Side-chain changes in a nanobody against an SCP2 domain

The target was an SCP2 domain-containing protein from Actinomycetes.

Target sequence: MAKFGTVEVYEEMGKVLNDDDEWINKRGTKISYSMVFDYGEPVDKAFYTRFESGRVTDVHELDSRGEIEADFVIAGSADVWRGVLTNTIDPTVALTRGQLKVKGKMATLLKNMNAFKYVIEKMSQIPLD

Starting nanobody, numbered sequentially along the chain: QVQLVESGGGLVQAGGSLRLSCAASGIIFSMTTMAWYRQDPGKQRALVARISRLGFIHYDDSVKGRFTISRDNAKNTVHLQMNSLKPEDTAVYYCNAKDSSTGEAYWGQGTQVTVSS

Co-folded model of the target and the binder:
């Protein structure tokens, strides 16, 4: 159980992925990136995650958006993020339509999009409050 | 009323060890991110180590490999094991708690750590 718009979502993501043998041993093995998930109003918060060969090793809420450099910053409104996390908005479509905006190497993100969609599918199975 | 009470600070020689403890009350400890910060005179508090409610841990680069943060949810305590201490580790150390669902943050009064050469 995780409260939407809080770091709990990403803490639960990390626990689910780290316990998922298919992710750790197969689908996620080449994912070694840091990512910031940036939420607009009314949440107005950003969350840092670090992946090391698929394993989530760091999760925390940022005190300020410039606090730490990450390989990717993905930003969107709270409504867009809710749609993505509940599987009502396709993340590839959201990127194409500019509902999610990315700072970082877009080619690298797109190359790994199947892995990131797997992560989102797993996150959509986390009960949200 | 939320209270964070630090203990375990003091004077130690370089190369020595200290174990800081922080006891929390008046919060739902299992729903918090706990951290240790340090403050040098005239500077803002700087993160030393953080441990999330589910056990994700981050260390400042200067202490990685020497310090270990841990938590005991049954006792509502967080600890910082400080090994291989250096004079540069001299500072006031603060316990910090942040409720993961509200974002409310709380601070202890601090404990002095002094490392002599």
């Amino acid at each position: 159980m995780a409260k939407f718009g809080t770091v709990e979502v990403y803490e639960e993501m990390g626990k689910v992925l780290n316990d998922d043998d298919e992710w750790i041993n197969k689908r996620g093995t080449k994912i070694s990136y840091s990512m910031v998930f940036d939420y607009g109003e009314p949440v107005d918060k950003a969350f840092y995650t670090r992946f090391e060969s698929g394993r989530v090793t760091d999760v925390h809420e940022l005190d300020s958006r410039g606090e730490i450099e990450a390989d990717f910053v993905i930003a969107g409104s709270a409504d867009v993020w809710r749609g993505v996390l509940t599987n009502t908005i396709d993340p590839t479509v959201a990127l194409t339509r500019g509902q999610l905006k990315v700072k970082g190497k877009m080619a690298t993100l797109l190359k790994n999009m199947n892995a990131f969609k797997y992560v989102i599918e797993k996150m959509s199975q986390i009960p949200l409050d | 009323q939320v209270q964070l009470v630090e203990s375990g600070g003091g004077l130690v020689q370089a190369g020595g060890s200290l174990r800081l403890s922080c006891a929390a009350s008046g919060i739902i400890f299992s729903m918090t991110t706990m951290a240790w910060y340090r403050q040098d005179p005239g500077k803002q508090r700087a993160l030393v180590a953080r441990i999330s409610r589910l056990g994700f841990i981050h260390y400042d680069d200067s202490v990685k490999g020497r310090f270990t943060i841990s938590r005991d949810n049954a006792k509502n305590t967080v600890h910082l094991q400080m090994n291989s201490l250096k004079p540069e580790d001299t500072a006031v150390y603060y316990c910090n708690a942040k409720d993961s669902s509200t974002g409310e943050a709380y601070w202890g009064q601090g404990t002095q750590v002094t490392v002599s050469s």

Every structure and binding effect described here was predicted by computation, not measured.

The first variant, K98R in the nanobody's CDR3, was favored by the calculation over the starting design. Lysine already formed salt bridges with the target's E61 and D63, and arginine kept both while also resting against E61. Its broad, flat charged group may have suited this acidic pair better. This variant became the current lead.

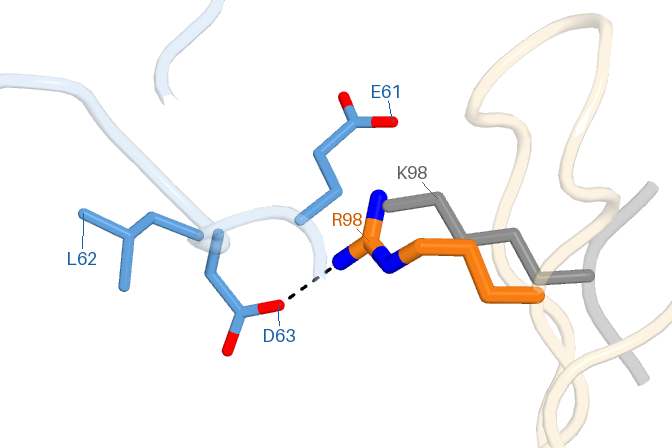
K98R beside target E61, L62 and D63, with the old side chain in gray, the new one in orange and target residues in blue. The close-ups each come from a single predicted structure, whose polar contacts are dashed; the text counts only contacts that most of the models share.

H58M, in CDR2, was disfavored. The histidine had lain against the target's D58, and with methionine the nanobody could not be placed reliably. A polar ring was plausibly a better neighbor for aspartate than a flexible, greasy chain, and the histidine stayed.

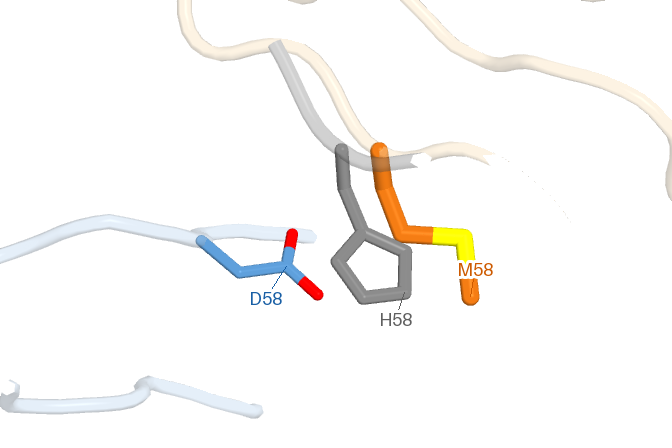
H58M next to target D58.

The calculation strongly disfavored S52N and F56Y, made together in CDR2. The nanobody's S52 had only grazed target E11 and V59, whereas its F56 had nestled against target E11, G14, V56 and V59. The variant gave no dependable binding pose. An added hydroxyl or a larger asparagine could have crowded this patch, but neither change was tried alone.

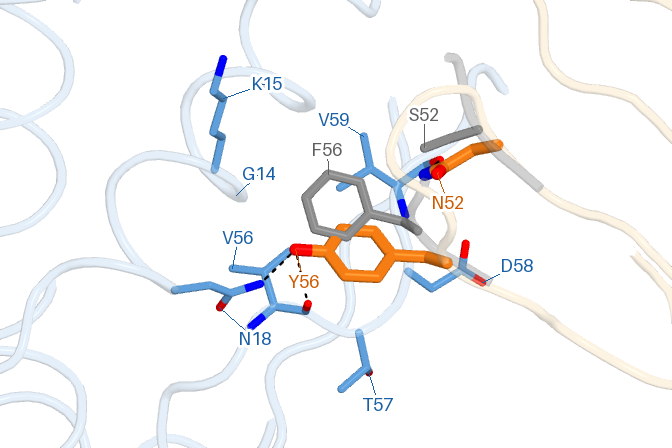
S52N and F56Y near target G14, K15, N18 and V56 through V59.

Pairing T32S in CDR1 with G55L in CDR2 was favored. Neither position held a consistent contact with the target before or after, although the nanobody's S101 gained a hydrogen bond to target E8. An indirect effect on loop shape was possible, but the contacts did not reveal which change mattered. Both joined the current lead.

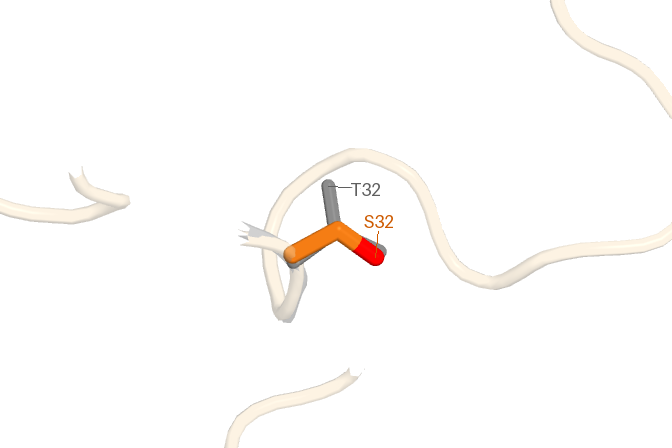
T32S, with no target residue close enough to be drawn.

L54Y, in CDR2, was also favored by the calculation. Leucine had leaned on E11, E12 and K15 in a target helix. Tyrosine covered the same residues and added a hydrogen bond to E12, suggesting that a broad ring with a polar tip suited this charged surface. The change was carried forward.

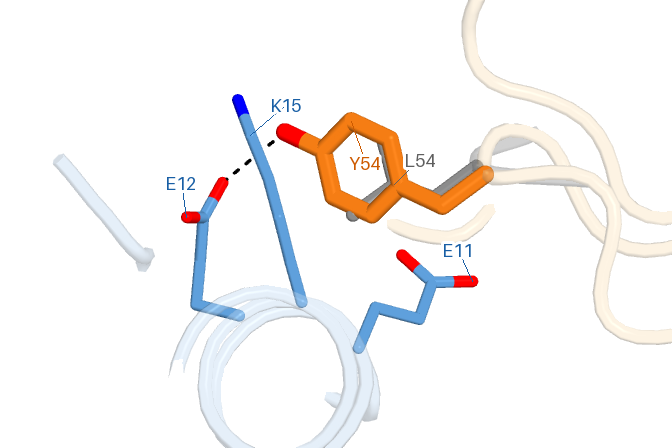
L54Y beside target E11, E12 and K15.

A variant combining T102V and G103N in CDR3 was strongly disfavored. In the current lead, the backbone of T102 had hydrogen-bonded to target K45, while G103 had brushed target K45 and E61. No convincing arrangement of the complex emerged afterward. Since valine offers the same backbone groups, an altered loop shape was one possible cause, though either change could have been responsible.

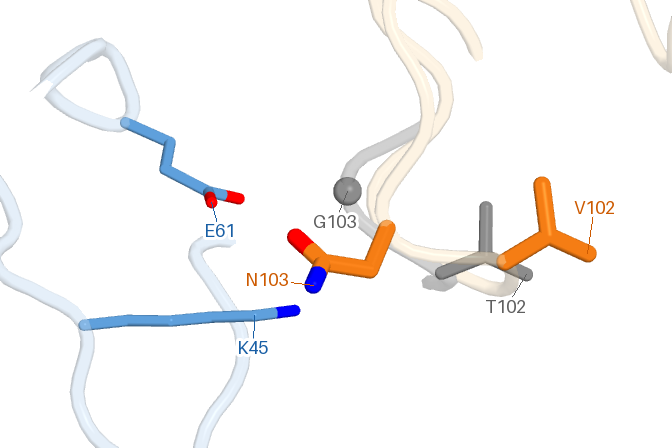
T102V and G103N laid onto the earlier design's pose, near target K45 and E61.

With S100Y in CDR3, the design was heavily disfavored. The serine had made a hydrogen bond to target E11 in the current lead, and tyrosine left the nanobody's placement uncertain. The large ring probably lacked room so close to the helix.

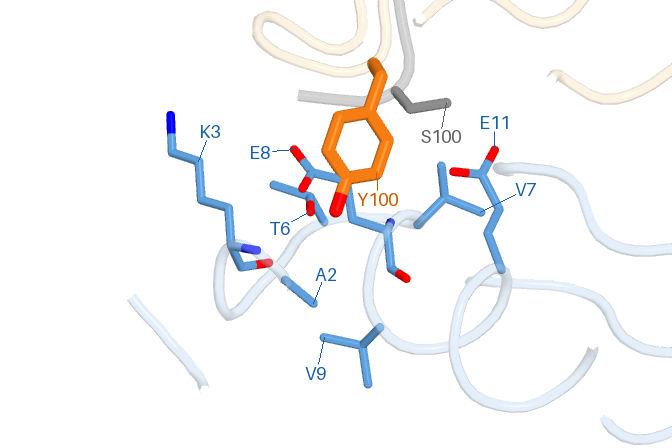
S100Y superimposed on the earlier design's pose, among target residues including K3, T6, V7, E8 and E11.

The calculation disfavored Y54S by a wide margin. The CDR2 tyrosine had spanned target E11, E12 and K15 and hydrogen-bonded to E12, while serine yielded no reliable pose. Keeping a hydroxyl was apparently not enough without the ring's reach and surface.

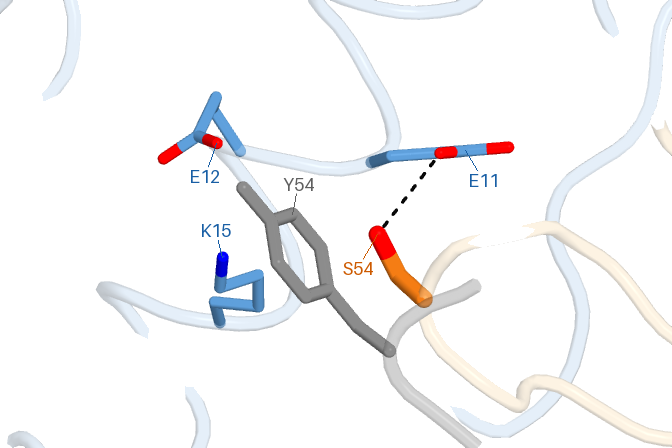
Y54S with target E11, E12 and K15.

S101L, in CDR3, was disfavored. Serine's hydrogen bond to target E8 gave way to leucine packing against target K3 and E8, and the nanobody's R53 gained a salt bridge to E8. These new contacts seemingly did not make up for replacing a hydrogen-bond donor with a nonpolar group beside charged residues.

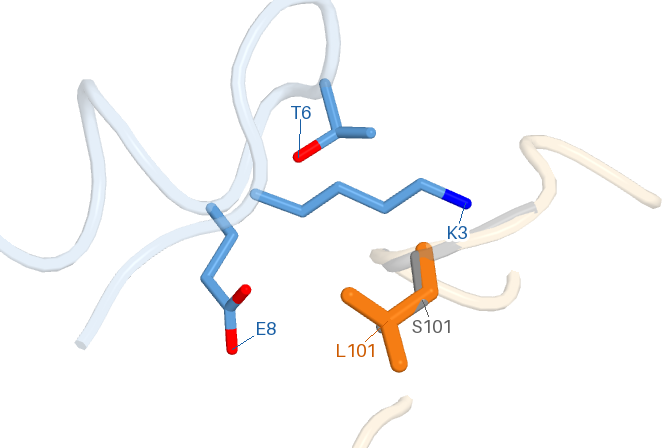
S101L near target K3, T6 and E8.

Y54A was strongly disfavored by the calculation. The complex could no longer be modelled with confidence once the CDR2 tyrosine was cut back to a methyl group. As with serine, the likely cost was the lost coverage of target E11, E12 and K15, along with the hydrogen bond to E12.

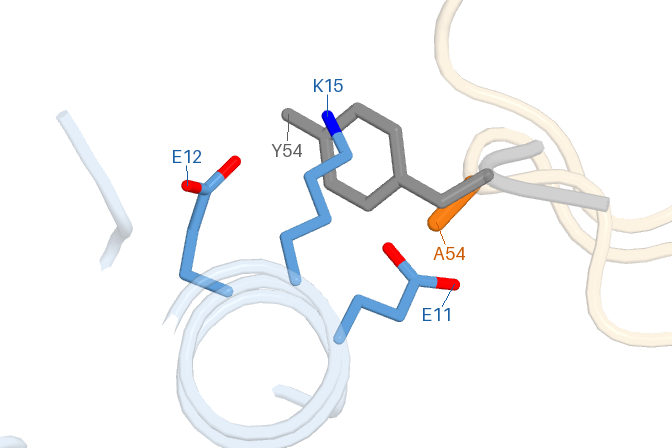
Y54A alongside target E11, E12 and K15.

The reversion R98K, combined with A105S in CDR3, was disfavored. Like arginine, lysine here lay against target E61 and formed salt bridges with E61 and D63, and nanobody position 105 made no lasting contact in either form. The contacts therefore did not explain the result. It agreed with the earlier preference for arginine, but A105S may have contributed.

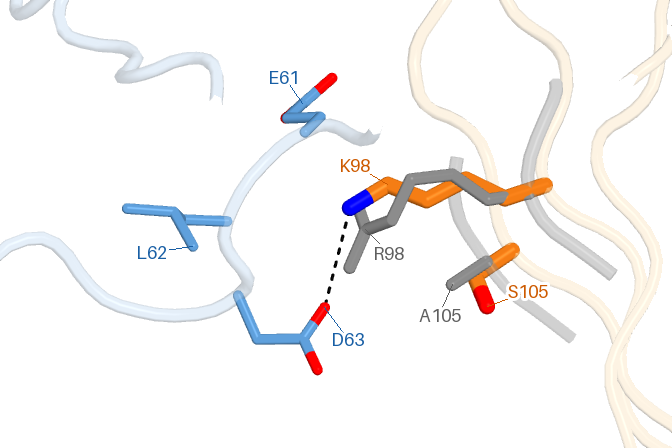
R98K and A105S, shown with target E61, L62 and D63.

Removing a CDR3 hydroxyl through S100A was strongly disfavored. Serine had hydrogen-bonded to target E11, whereas alanine only skimmed target T6, V7, E8 and E11. Small size alone was evidently insufficient, which pointed to the hydrogen bond as the valuable feature.

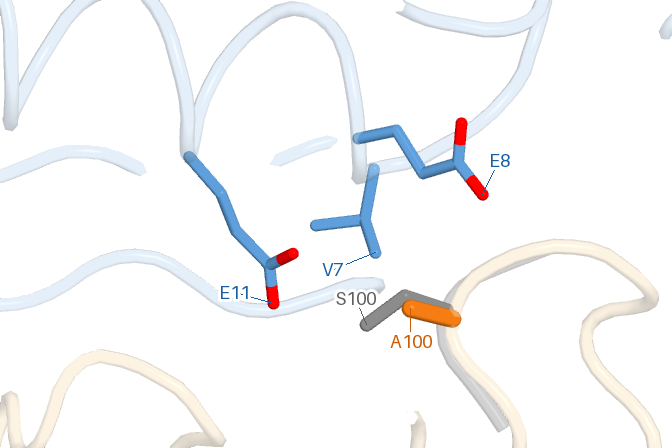
S100A beside target V7, E8 and E11.

The calculation heavily disfavored F56H in CDR2. Phenylalanine had sat against target E11, G14 and V59 in the current lead, and histidine produced no trustworthy pose. Glycine and valine offer a largely nonpolar surface, which may have been a poor match for a smaller, more polar ring.

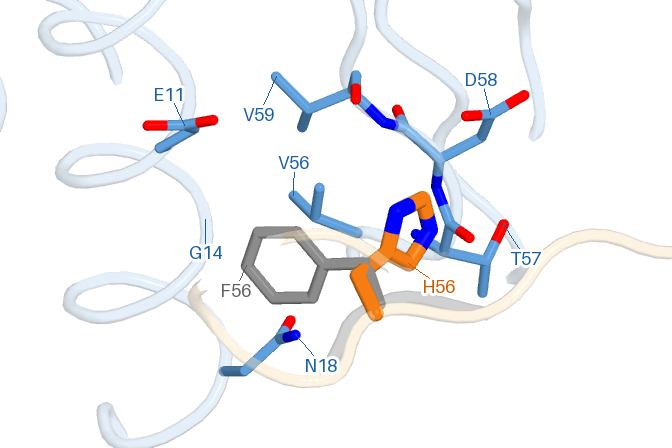
F56H laid onto the earlier design's pose, near target E11, G14, N18 and V56 through V59.

T33I, in CDR1, was neither favored nor disfavored to any clear degree. Threonine had scarcely reached target E11, while isoleucine settled against target H60. The nanobody's F56 gained packing with target V56 and T57, but its R98 lost packing with target E61. The gains and loss may have cancelled, and the current lead kept its threonine.

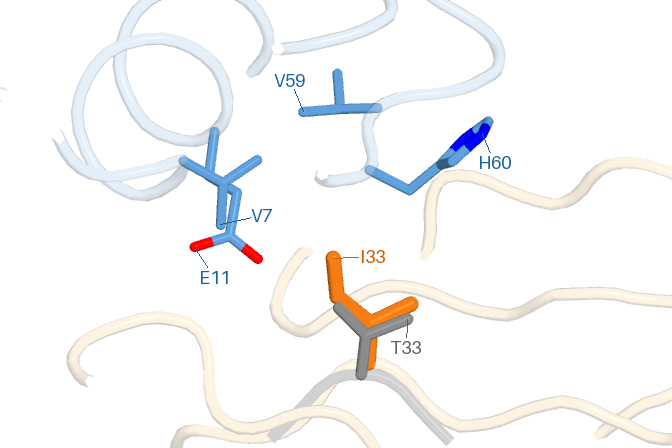
T33I among target V7, E11, V59 and H60.

S100T, which added just a methyl group in CDR3, was strongly disfavored. Threonine pressed against target V7 and E8 and hydrogen-bonded to E8 instead of E11, while the nanobody's neighboring S101 lost its own bond to E8. The branched side chain seemed to redirect the hydroxyl, upsetting an arrangement in which each serine had its own glutamate.

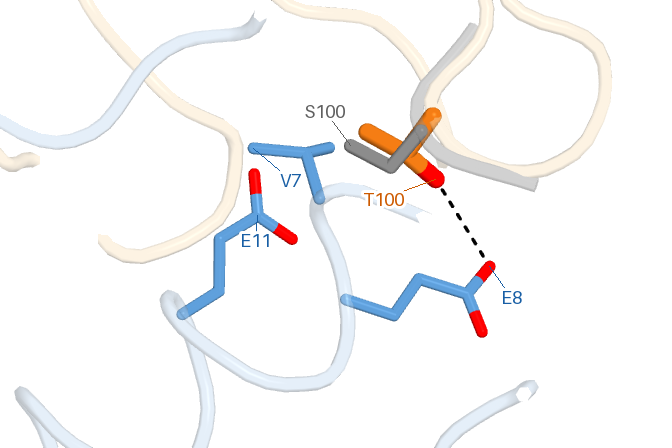
S100T next to target V7, E8 and E11.

Together, R53N and F56S in CDR2 were disfavored by a large margin. The arginine had rested on target E11 and formed a salt bridge with it, and the phenylalanine had covered target E11, G14 and V59. The variant could not be positioned with any certainty. Losing the charge, the nonpolar ring or both could have accounted for this.

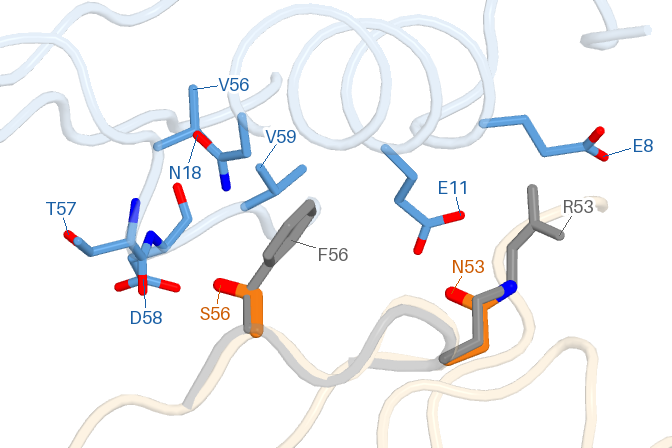
R53N and F56S overlaid on the earlier design's pose, with target E8, E11, N18 and V56 through V59.

The best design overall carried T32S, L54Y, G55L and K98R. The calculation strongly favored it over the starting nanobody, and its interface was predicted with moderate confidence.

Final sequence: QVQLVESGGGLVQAGGSLRLSCAASGIIFSMSTMAWYRQDPGKQRALVARISRYLFIHYDDSVKGRFTISRDNAKNTVHLQMNSLKPEDTAVYYCNARDSSTGEAYWGQGTQVTVSS

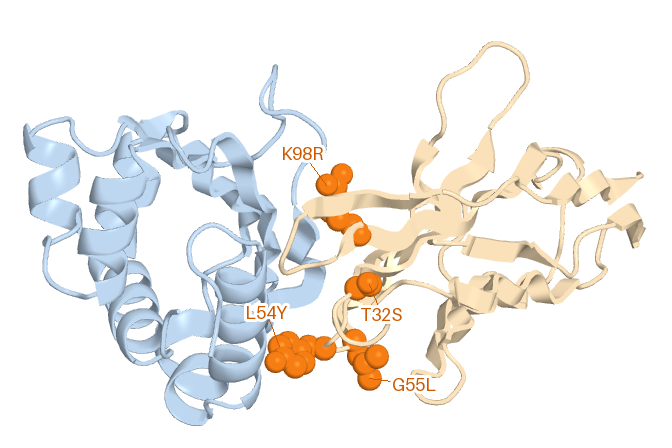
The whole final complex, with the target in pale blue, the nanobody in pale orange and side chains that differ from the start as orange spheres.

Against this target, the predictions favored a binder that met acidic residues with positive charges and well-placed hydroxyls. The nanobody's R53 paired with target E11, and its R98 with target E61 and D63, where arginine was preferred to lysine. Its R50, never varied, formed a salt bridge with target D58 and a hydrogen bond to H60. In CDR3, serines at 100 and 101 bonded to target E11 and E8 respectively, and the backbone at 102 reached target K45. In CDR2, the predictions favored rings matched to their surroundings: tyrosine at 54 across the charged helix, phenylalanine at 56 over target G14 and V59, and histidine at 58 beside target D58.

The nanobody changes to avoid, by these predictions, were small residues at 54, more polar ones at 56, methionine at 58, leucine at 101 and the paired replacement of T102 and G103. Position 100 appeared especially exacting, since removing the serine's hydroxyl, adding a branch and inserting a ring were all strongly disfavored.